The binder covered a mostly helical surface of bacterial holo-[acyl-carrier-protein] synthase, where a hydrophobic patch lay between basic side chains and the acidic edge of a strand. It was a nanobody (VHH) of 113 residues. The structures and the direction of every change in binding came from computation, and none was checked by experiment.

Target sequence: MIVGLGTDIVEVERIRRLVRSEAFLRKVFTEGERRYCDGKADPALSYAARFAAKEAVAKALGTGFGEHCALLDVEVVRSESGVPGVALSGAAAGRAHVMGIADWLLSLSHTDGMAIATALAQSRTVS

Starting nanobody: QVQLQESGGGLVQAGGSLRLSCAASGNISSIDMIGWYRQAPGKEREFVAAIAIRDITFYADSVKGRFTISRDNAKNTVYLQMNSLKPEDTAVYYCASNNGEYWGQGTQVTVSS

In silico complex, binder last:
Amino acid sequence: MIVGLGTDIVEVERIRRLVRSEAFLRKVFTEGERRYCDGKADPALSYAARFAAKEAVAKALGTGFGEHCALLDVEVVRSESGVPGVALSGAAAGRAHVMGIADWLLSLSHTDGMAIATALAQSRTVS
Amino acid sequence: QVQLQESGGGLVQAGGSLRLSCAASGNISSIDMIGWYRQAPGKEREFVAAIAIRDITFYADSVKGRFTISRDNAKNTVYLQMNSLKPEDTAVYYCASNNGEYWGQGTQVTVSS
């Protein structure tokens, strides 16, 4: 059962400028995300997609970012097949537990100028 | 090209409060972060606080819990609310865009004991 849905879009060039700041990088992106993005030909595209993904997840939780969902609580991960997914920690994991969320679906896309993410939260509810 | 204008500085007793304003004009779309820096006599300029897109905020350890940065997008203005002021906060306060790409002229804050 679907219990949350969020989407977000962000300008790639804004993220490109912001990730020049080490403070911004460490505030927003996990070490695993930075390692993945820095390995790409144009890291800003991957960073922008992940920024949008974190926002999309926070919207799907119904919280936005704040006391109940920090930027670092949401990590974009990849399966062995390369499919993007969501790993939650901290307050965000607690919120997801309260909502009965069992699984996440995450879709990422970008152009040279814009990045978009959609996050869908699914419960374990048996039909 | 970006122009930044600080205001709100002044003299205040220890324990008091001030609110600084940084009004931005010009090519506003190029601004992703606005920050406050301060420089006391004989010392290096140091970071105080910053606000980025989606209201992501940053604070120096020395001001956490006492200072609050905020933004009014309709007025293109960033505010620094400074509470529980100490003599050590005495400095010229500068606002800057994108970690120092453009700087304001500065506003004096003096905290008397």

Residues were numbered sequentially along each chain, not by an antibody scheme. In the starting model, the nanobody's CDR1 lay against target R14, R17 and L18, while CDR2 extended from target D8 and E55 across F51 to A23, F24 and K27. Each variant was compared with the parent sequence, meaning the best design up to that point.

## Variant 1: I53R

With I53R in CDR2, the modelled interface deteriorated sharply. The isoleucine had rested against target L18 and F51, whereas the arginine variant could not be placed with confidence. A long, charged side chain was probably a poor match for this hydrophobic spot, particularly with target arginines nearby.

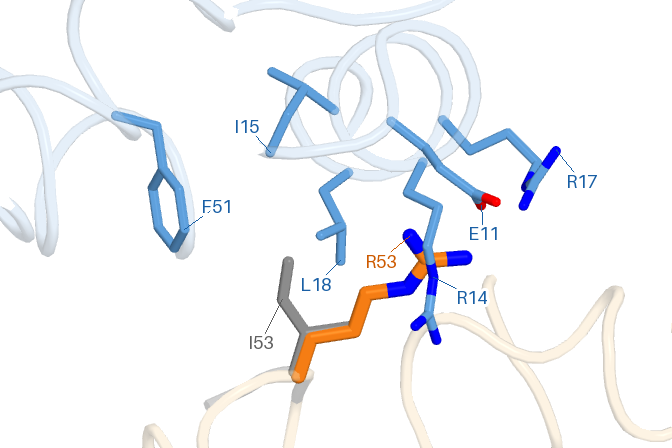
I53R overlaid on the parent's pose near target R14, L18 and F51, with the old side chain gray, the new one orange and target residues blue. Each close-up shows one of several predicted models, with close polar atoms joined by dashes; the text follows the consensus of the predictions, so the two can differ.

## Variant 2: S30N

The CDR1 mutation S30N left the modelled interface essentially unchanged. Serine had only grazed target R17, and asparagine did the same. Exchanging small polar residues at the rim apparently mattered little, and the parent kept S30.

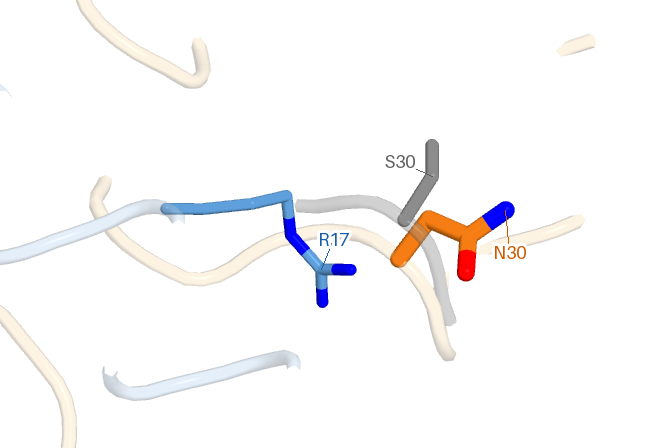
S30N beside target R17.

## Variant 3: S30W and R54A

Combining S30W in CDR1 with R54A in CDR2 gave a variant that badly underperformed in silico and had no reliable pose. Binder R54 had formed salt bridges with target D8 and E55, hydrogen-bonded to the backbone of I9 and leaned on F51. An alanine side chain could not replace that network, a plausible cause of the decline, although the bulky tryptophan at the rim may also have contributed.

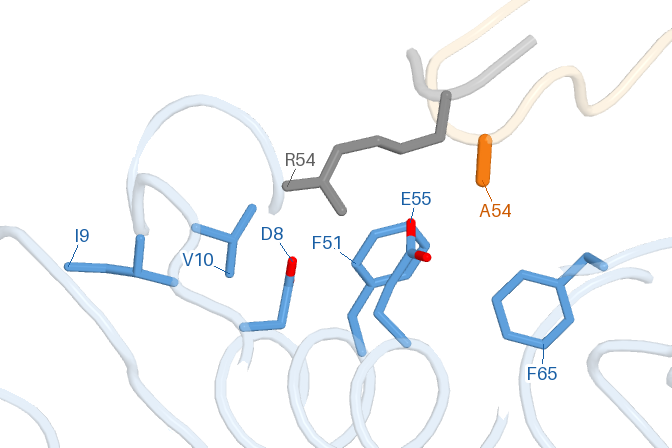
R54A with target D8, I9, F51 and E55.

## Variant 4: D32E

D32E, in CDR1, caused a large deterioration of the modelled interface. The aspartate had paired with target R14 and R17 while also lying against R14 and L18. Glutamate kept the charge, yet no dependable complex emerged, suggesting that the extra methylene put the carboxylate out of register with the arginines.

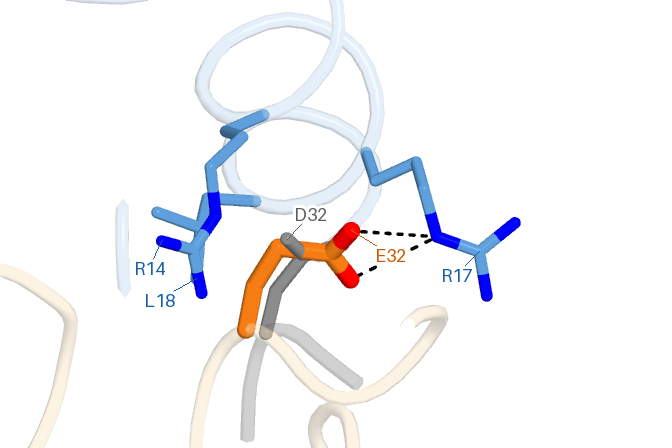
D32E among target R14, R17 and L18.

## Variant 5: I53W and I56W

The CDR2 double mutation I53W and I56W underperformed by a wide margin in silico. Binder I53 had contacted target L18 and F51, and binder I56 had contacted F24, K27, F51 and L71. With tryptophans there, the binding mode became uncertain. The rings were probably too large for the patch, but neither mutation could be singled out.

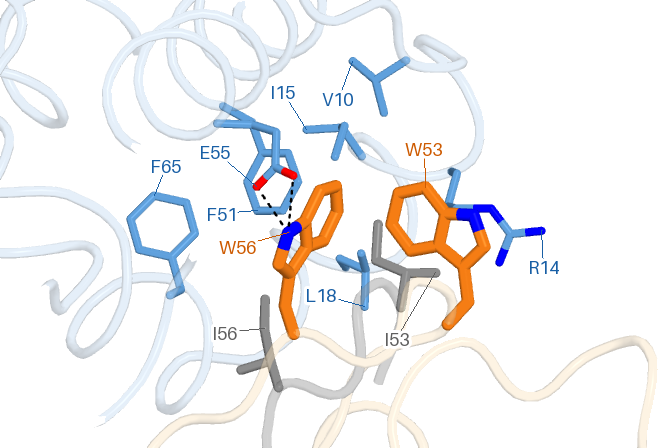
I53W and I56W near target I15, L18, F51 and F65.

## Variant 6: F58Y

The modelled interface deteriorated greatly when CDR2 carried F58Y. Phenylalanine had lain across target A23, F24 and K27, but the tyrosine variant found no convincing placement. The added hydroxyl made the side chain longer and more polar, and the site may have offered it neither room nor a hydrogen-bonding partner.

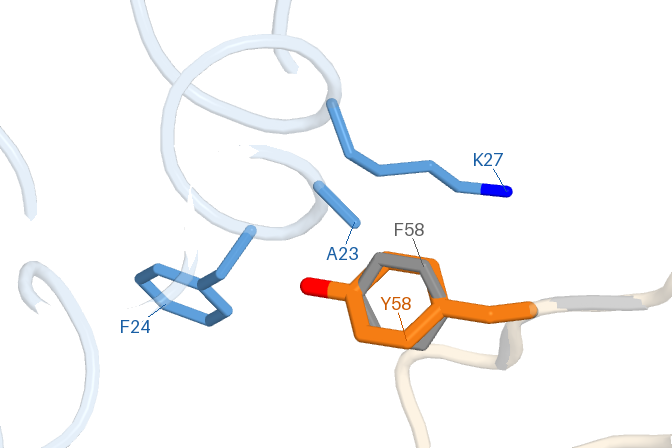
F58Y overlaid on the parent's pose, next to target A23, F24 and K27.

## Variant 7: F58L

F58L, at the same position, strongly outperformed the parent in silico. Leucine retained the contacts with target A23, F24 and K27, while nearby binder I56 exchanged its contact with target K27 for one with V28. A smaller aliphatic side chain may have let the loop settle more closely onto the hydrophobic patch. This variant became the parent sequence.

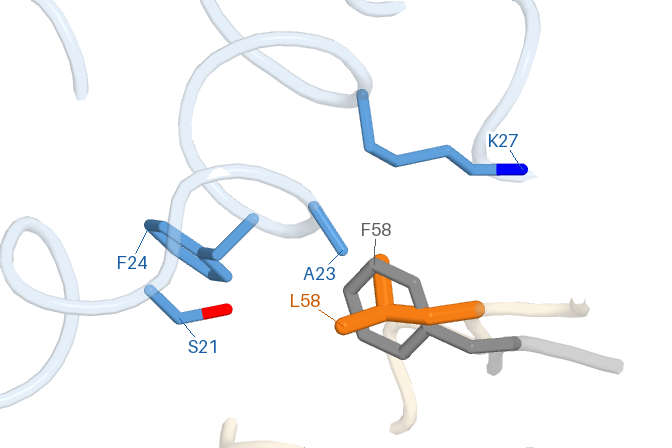
F58L against target A23, F24 and K27.

## Variant 8: N99V and E101D

Together, the CDR3 mutations N99V and E101D improved the modelled interface. Asparagine had only brushed target R20 and S21, whereas valine packed against them. Binder E101 had made no lasting contact, but D101 formed a salt bridge with target R20.

Elsewhere, the backbone of binder N98 gained a hydrogen bond to target R20, binder I53 reached target R14, and binder I31 lost its backbone hydrogen bond to R14. Firmer engagement of R20 probably helped, though this variant could not divide the credit. Both mutations were carried forward.

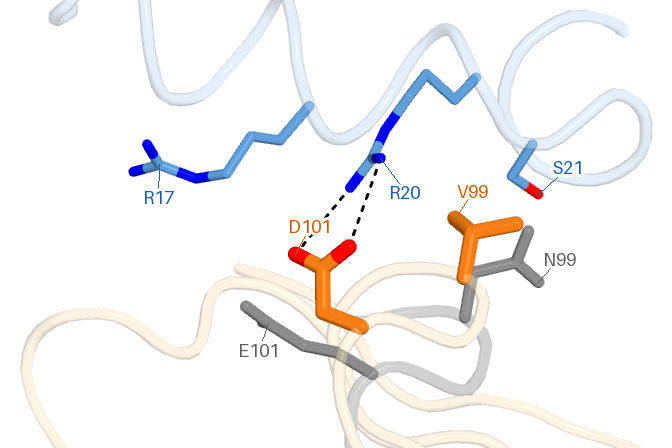
N99V and E101D with target R17, R20 and S21.

## Variant 9: N98L and V99M

N98L with V99M, both in CDR3, underperformed severely in silico and left the pose unresolved. In the parent, the backbone of binder N98 had hydrogen-bonded to target R20, and binder V99 had sat against R20 and S21. A backbone bond does not require a particular side chain, so the bulkier, nonpolar replacements may instead have crowded this polar edge or reshaped the loop. Their separate effects remained unknown.

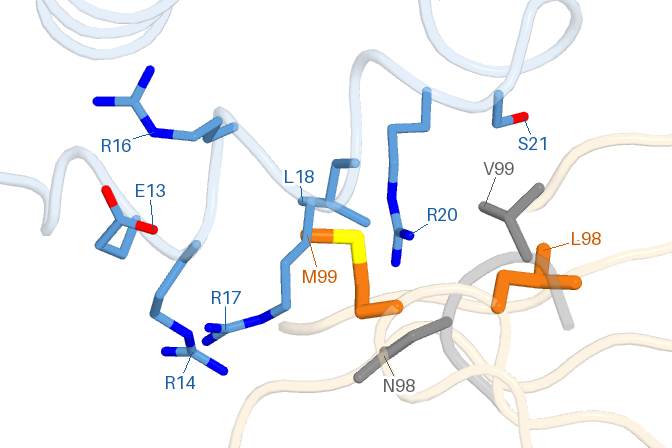
N98L and V99M overlaid on the parent's pose, near target R17, R20 and S21.

## Variant 10: D32N

Introducing D32N into CDR1 made the modelled interface deteriorate steeply, with no trustworthy pose. Asparagine was close to aspartate in size but lacked the charge needed for the salt bridges to target R14 and R17. Taken with D32E, this suggested that the position needed both a negative charge and a short reach.

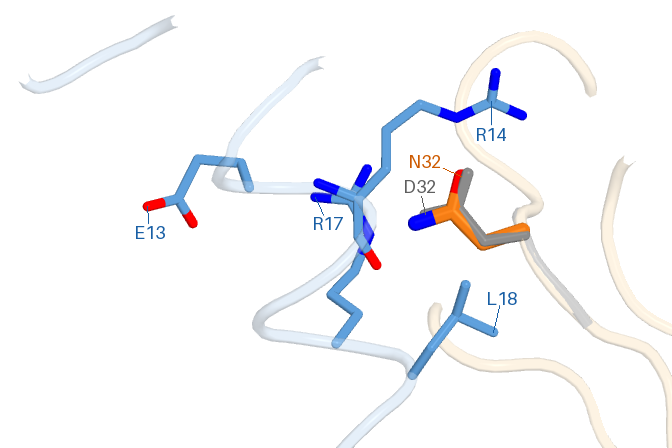
D32N overlaid on the parent's pose, among target R14, R17 and L18.

## Variant 11: T57I

The variant carrying T57I in CDR2 outperformed the parent in silico. Threonine and isoleucine alike made only glancing contact with target K27, and neighbouring binder I56 lost its contact with target F24. The contacts therefore did not explain the gain, which may have involved the loop's own conformation. T57I joined the parent sequence.

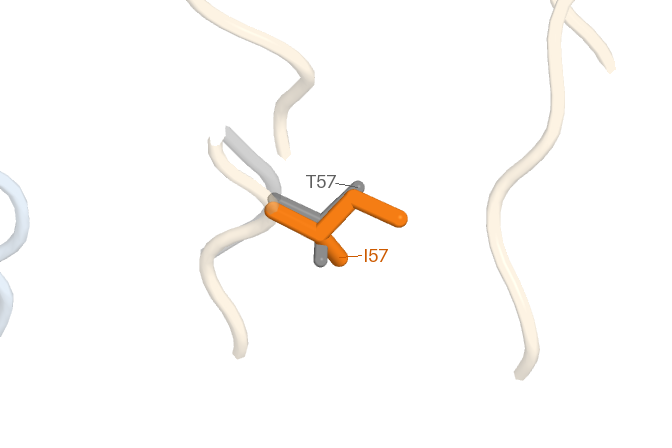
T57I, with no target residue close enough to be drawn.

## Variant 12: A52L and N98E

When A52L in CDR2 was paired with N98E in CDR3, the modelled interface deteriorated drastically. Binder A52 had fitted against target F24, while binder N98 had lain along target R17 and bonded to R20 through its backbone. Although glutamate might have seemed suited to those arginines, the variant had no credible pose. Leucine may have overfilled the space beside F24, or glutamate may have disturbed CDR3.

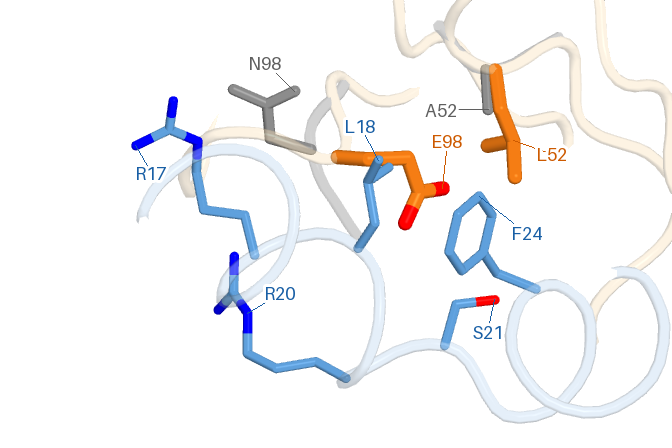
A52L and N98E overlaid on the parent's pose, near target R17, R20 and F24.

## Variant 13: I56M

In silico, the CDR2 mutation I56M heavily underperformed the parent. Isoleucine had nestled against target V28, F51 and L71. Methionine kept V28 and L71 and reached F24 and K27, but it lost F51, and binder A52 lost its contact with target F24. The branched isoleucine probably filled the patch better than a flexible, linear chain, even one that touched additional residues.

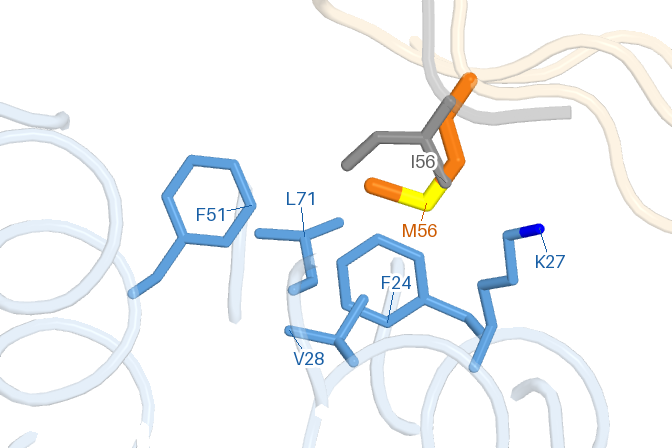
I56M among target F24, K27, V28, F51 and L71.

## Variant 14: L58R and D101E

A major deterioration of the modelled interface followed L58R in CDR2 combined with D101E in CDR3. Binder L58 had covered target A23, F24 and K27, and binder D101 had paired with target R20. The variant could not be positioned reliably. Arginine brought a positive charge to a largely nonpolar site beside target K27, a likely mismatch, but this variant alone could not separate that from the longer acid at position 101.

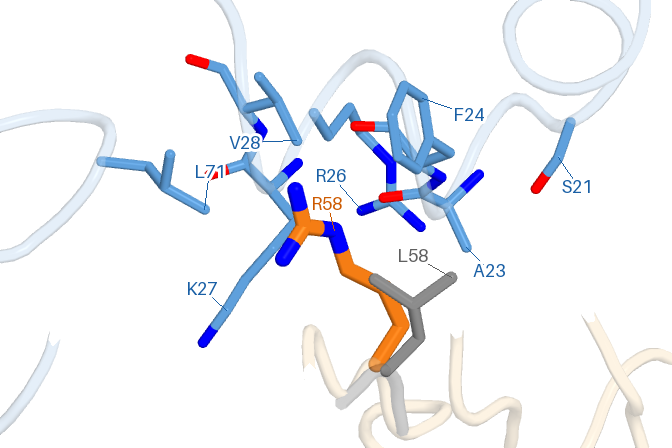
L58R overlaid on the parent's pose, near target A23, F24, R26 and K27.

## Variant 15: L58W

L58W, in CDR2, underperformed dramatically in silico. Tryptophan still met target A23 and F24 but no longer reached K27. Binder I56 regained target F24, yet binder M33 lost target S21 and F24, and framework residue F47 lost target A23. The large ring seemed to prop the surfaces apart, consistent with leucine's advantage over phenylalanine.

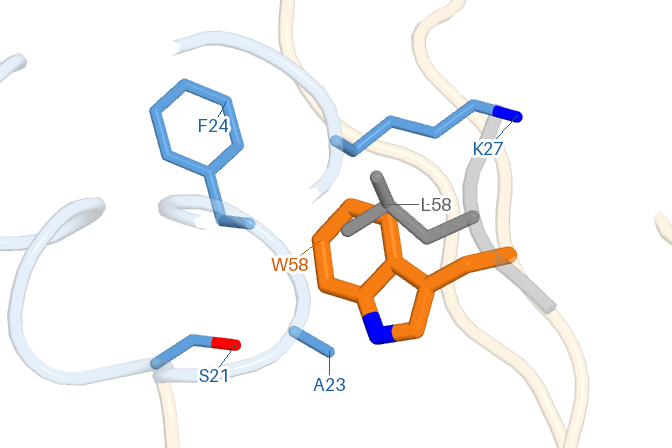
L58W beside target S21, A23, F24 and K27.

## Variant 16: D101E

On its own, D101E in CDR3 made little difference to the modelled interface. The salt bridge to target R20 gave way to a faint contact with R17, and binder N98 lost its backbone hydrogen bond to R20. Those bonds were apparently dispensable, which pointed to L58R as the main liability in variant 14 and hinted that N99V mattered more in variant 8. The parent kept D101.

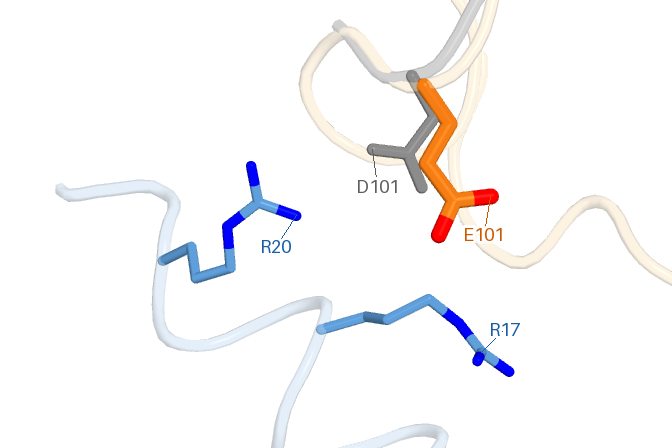
D101E with target R17 and R20.

## The best design and what the predictions favored

The best design was variant 11, which carried T57I, F58L, N99V and E101D. It far outperformed the starting nanobody in silico, and its interface was predicted with confidence.

Final nanobody: QVQLQESGGGLVQAGGSLRLSCAASGNISSIDMIGWYRQAPGKEREFVAAIAIRDIILYADSVKGRFTISRDNAKNTVYLQMNSLKPEDTAVYYCASNVGDYWGQGTQVTVSS

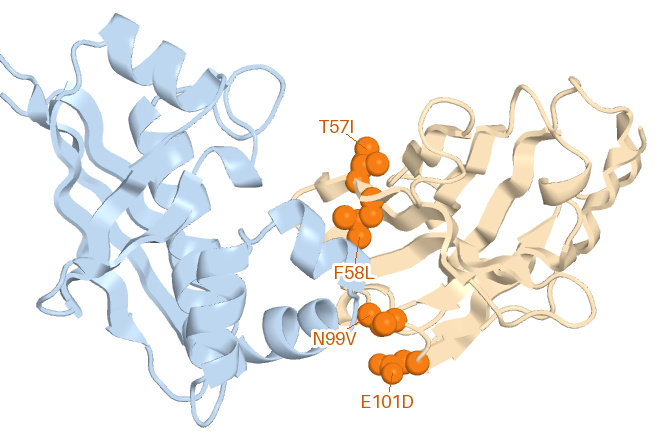
The final complex, with the target pale blue, the binder pale orange and side chains that differ from the start shown as orange spheres.

The predictions favored a hydrophobic core of modestly sized side chains. Binder I53 covered target L18 and F51, binder I56 covered V28, F51 and L71, and binder L58 covered A23, F24 and K27, with support from binder M33, F47 and A52. Isoleucine was also preferred to threonine at binder position 57, for reasons the contacts did not reveal.

Around that core, the models favored complementary charges: a short acid at binder position 32 for target R14 and R17, and probably arginine at position 54 for target D8 and E55, although R54 was never changed alone. In CDR3 they favored N98 and a compact valine at 99 against target R17, R20 and S21. Binder position 101 accepted either acid, and position 30 accepted serine or asparagine.

The changes predicted to be worth avoiding were lengthening or neutralizing binder D32, placing arginine in the hydrophobic core, using methionine at position 56 and putting an aromatic ring at 58. Extra bulk at positions 52, 53, 98 and 99 was also suspect, though it was mostly tried alongside other mutations.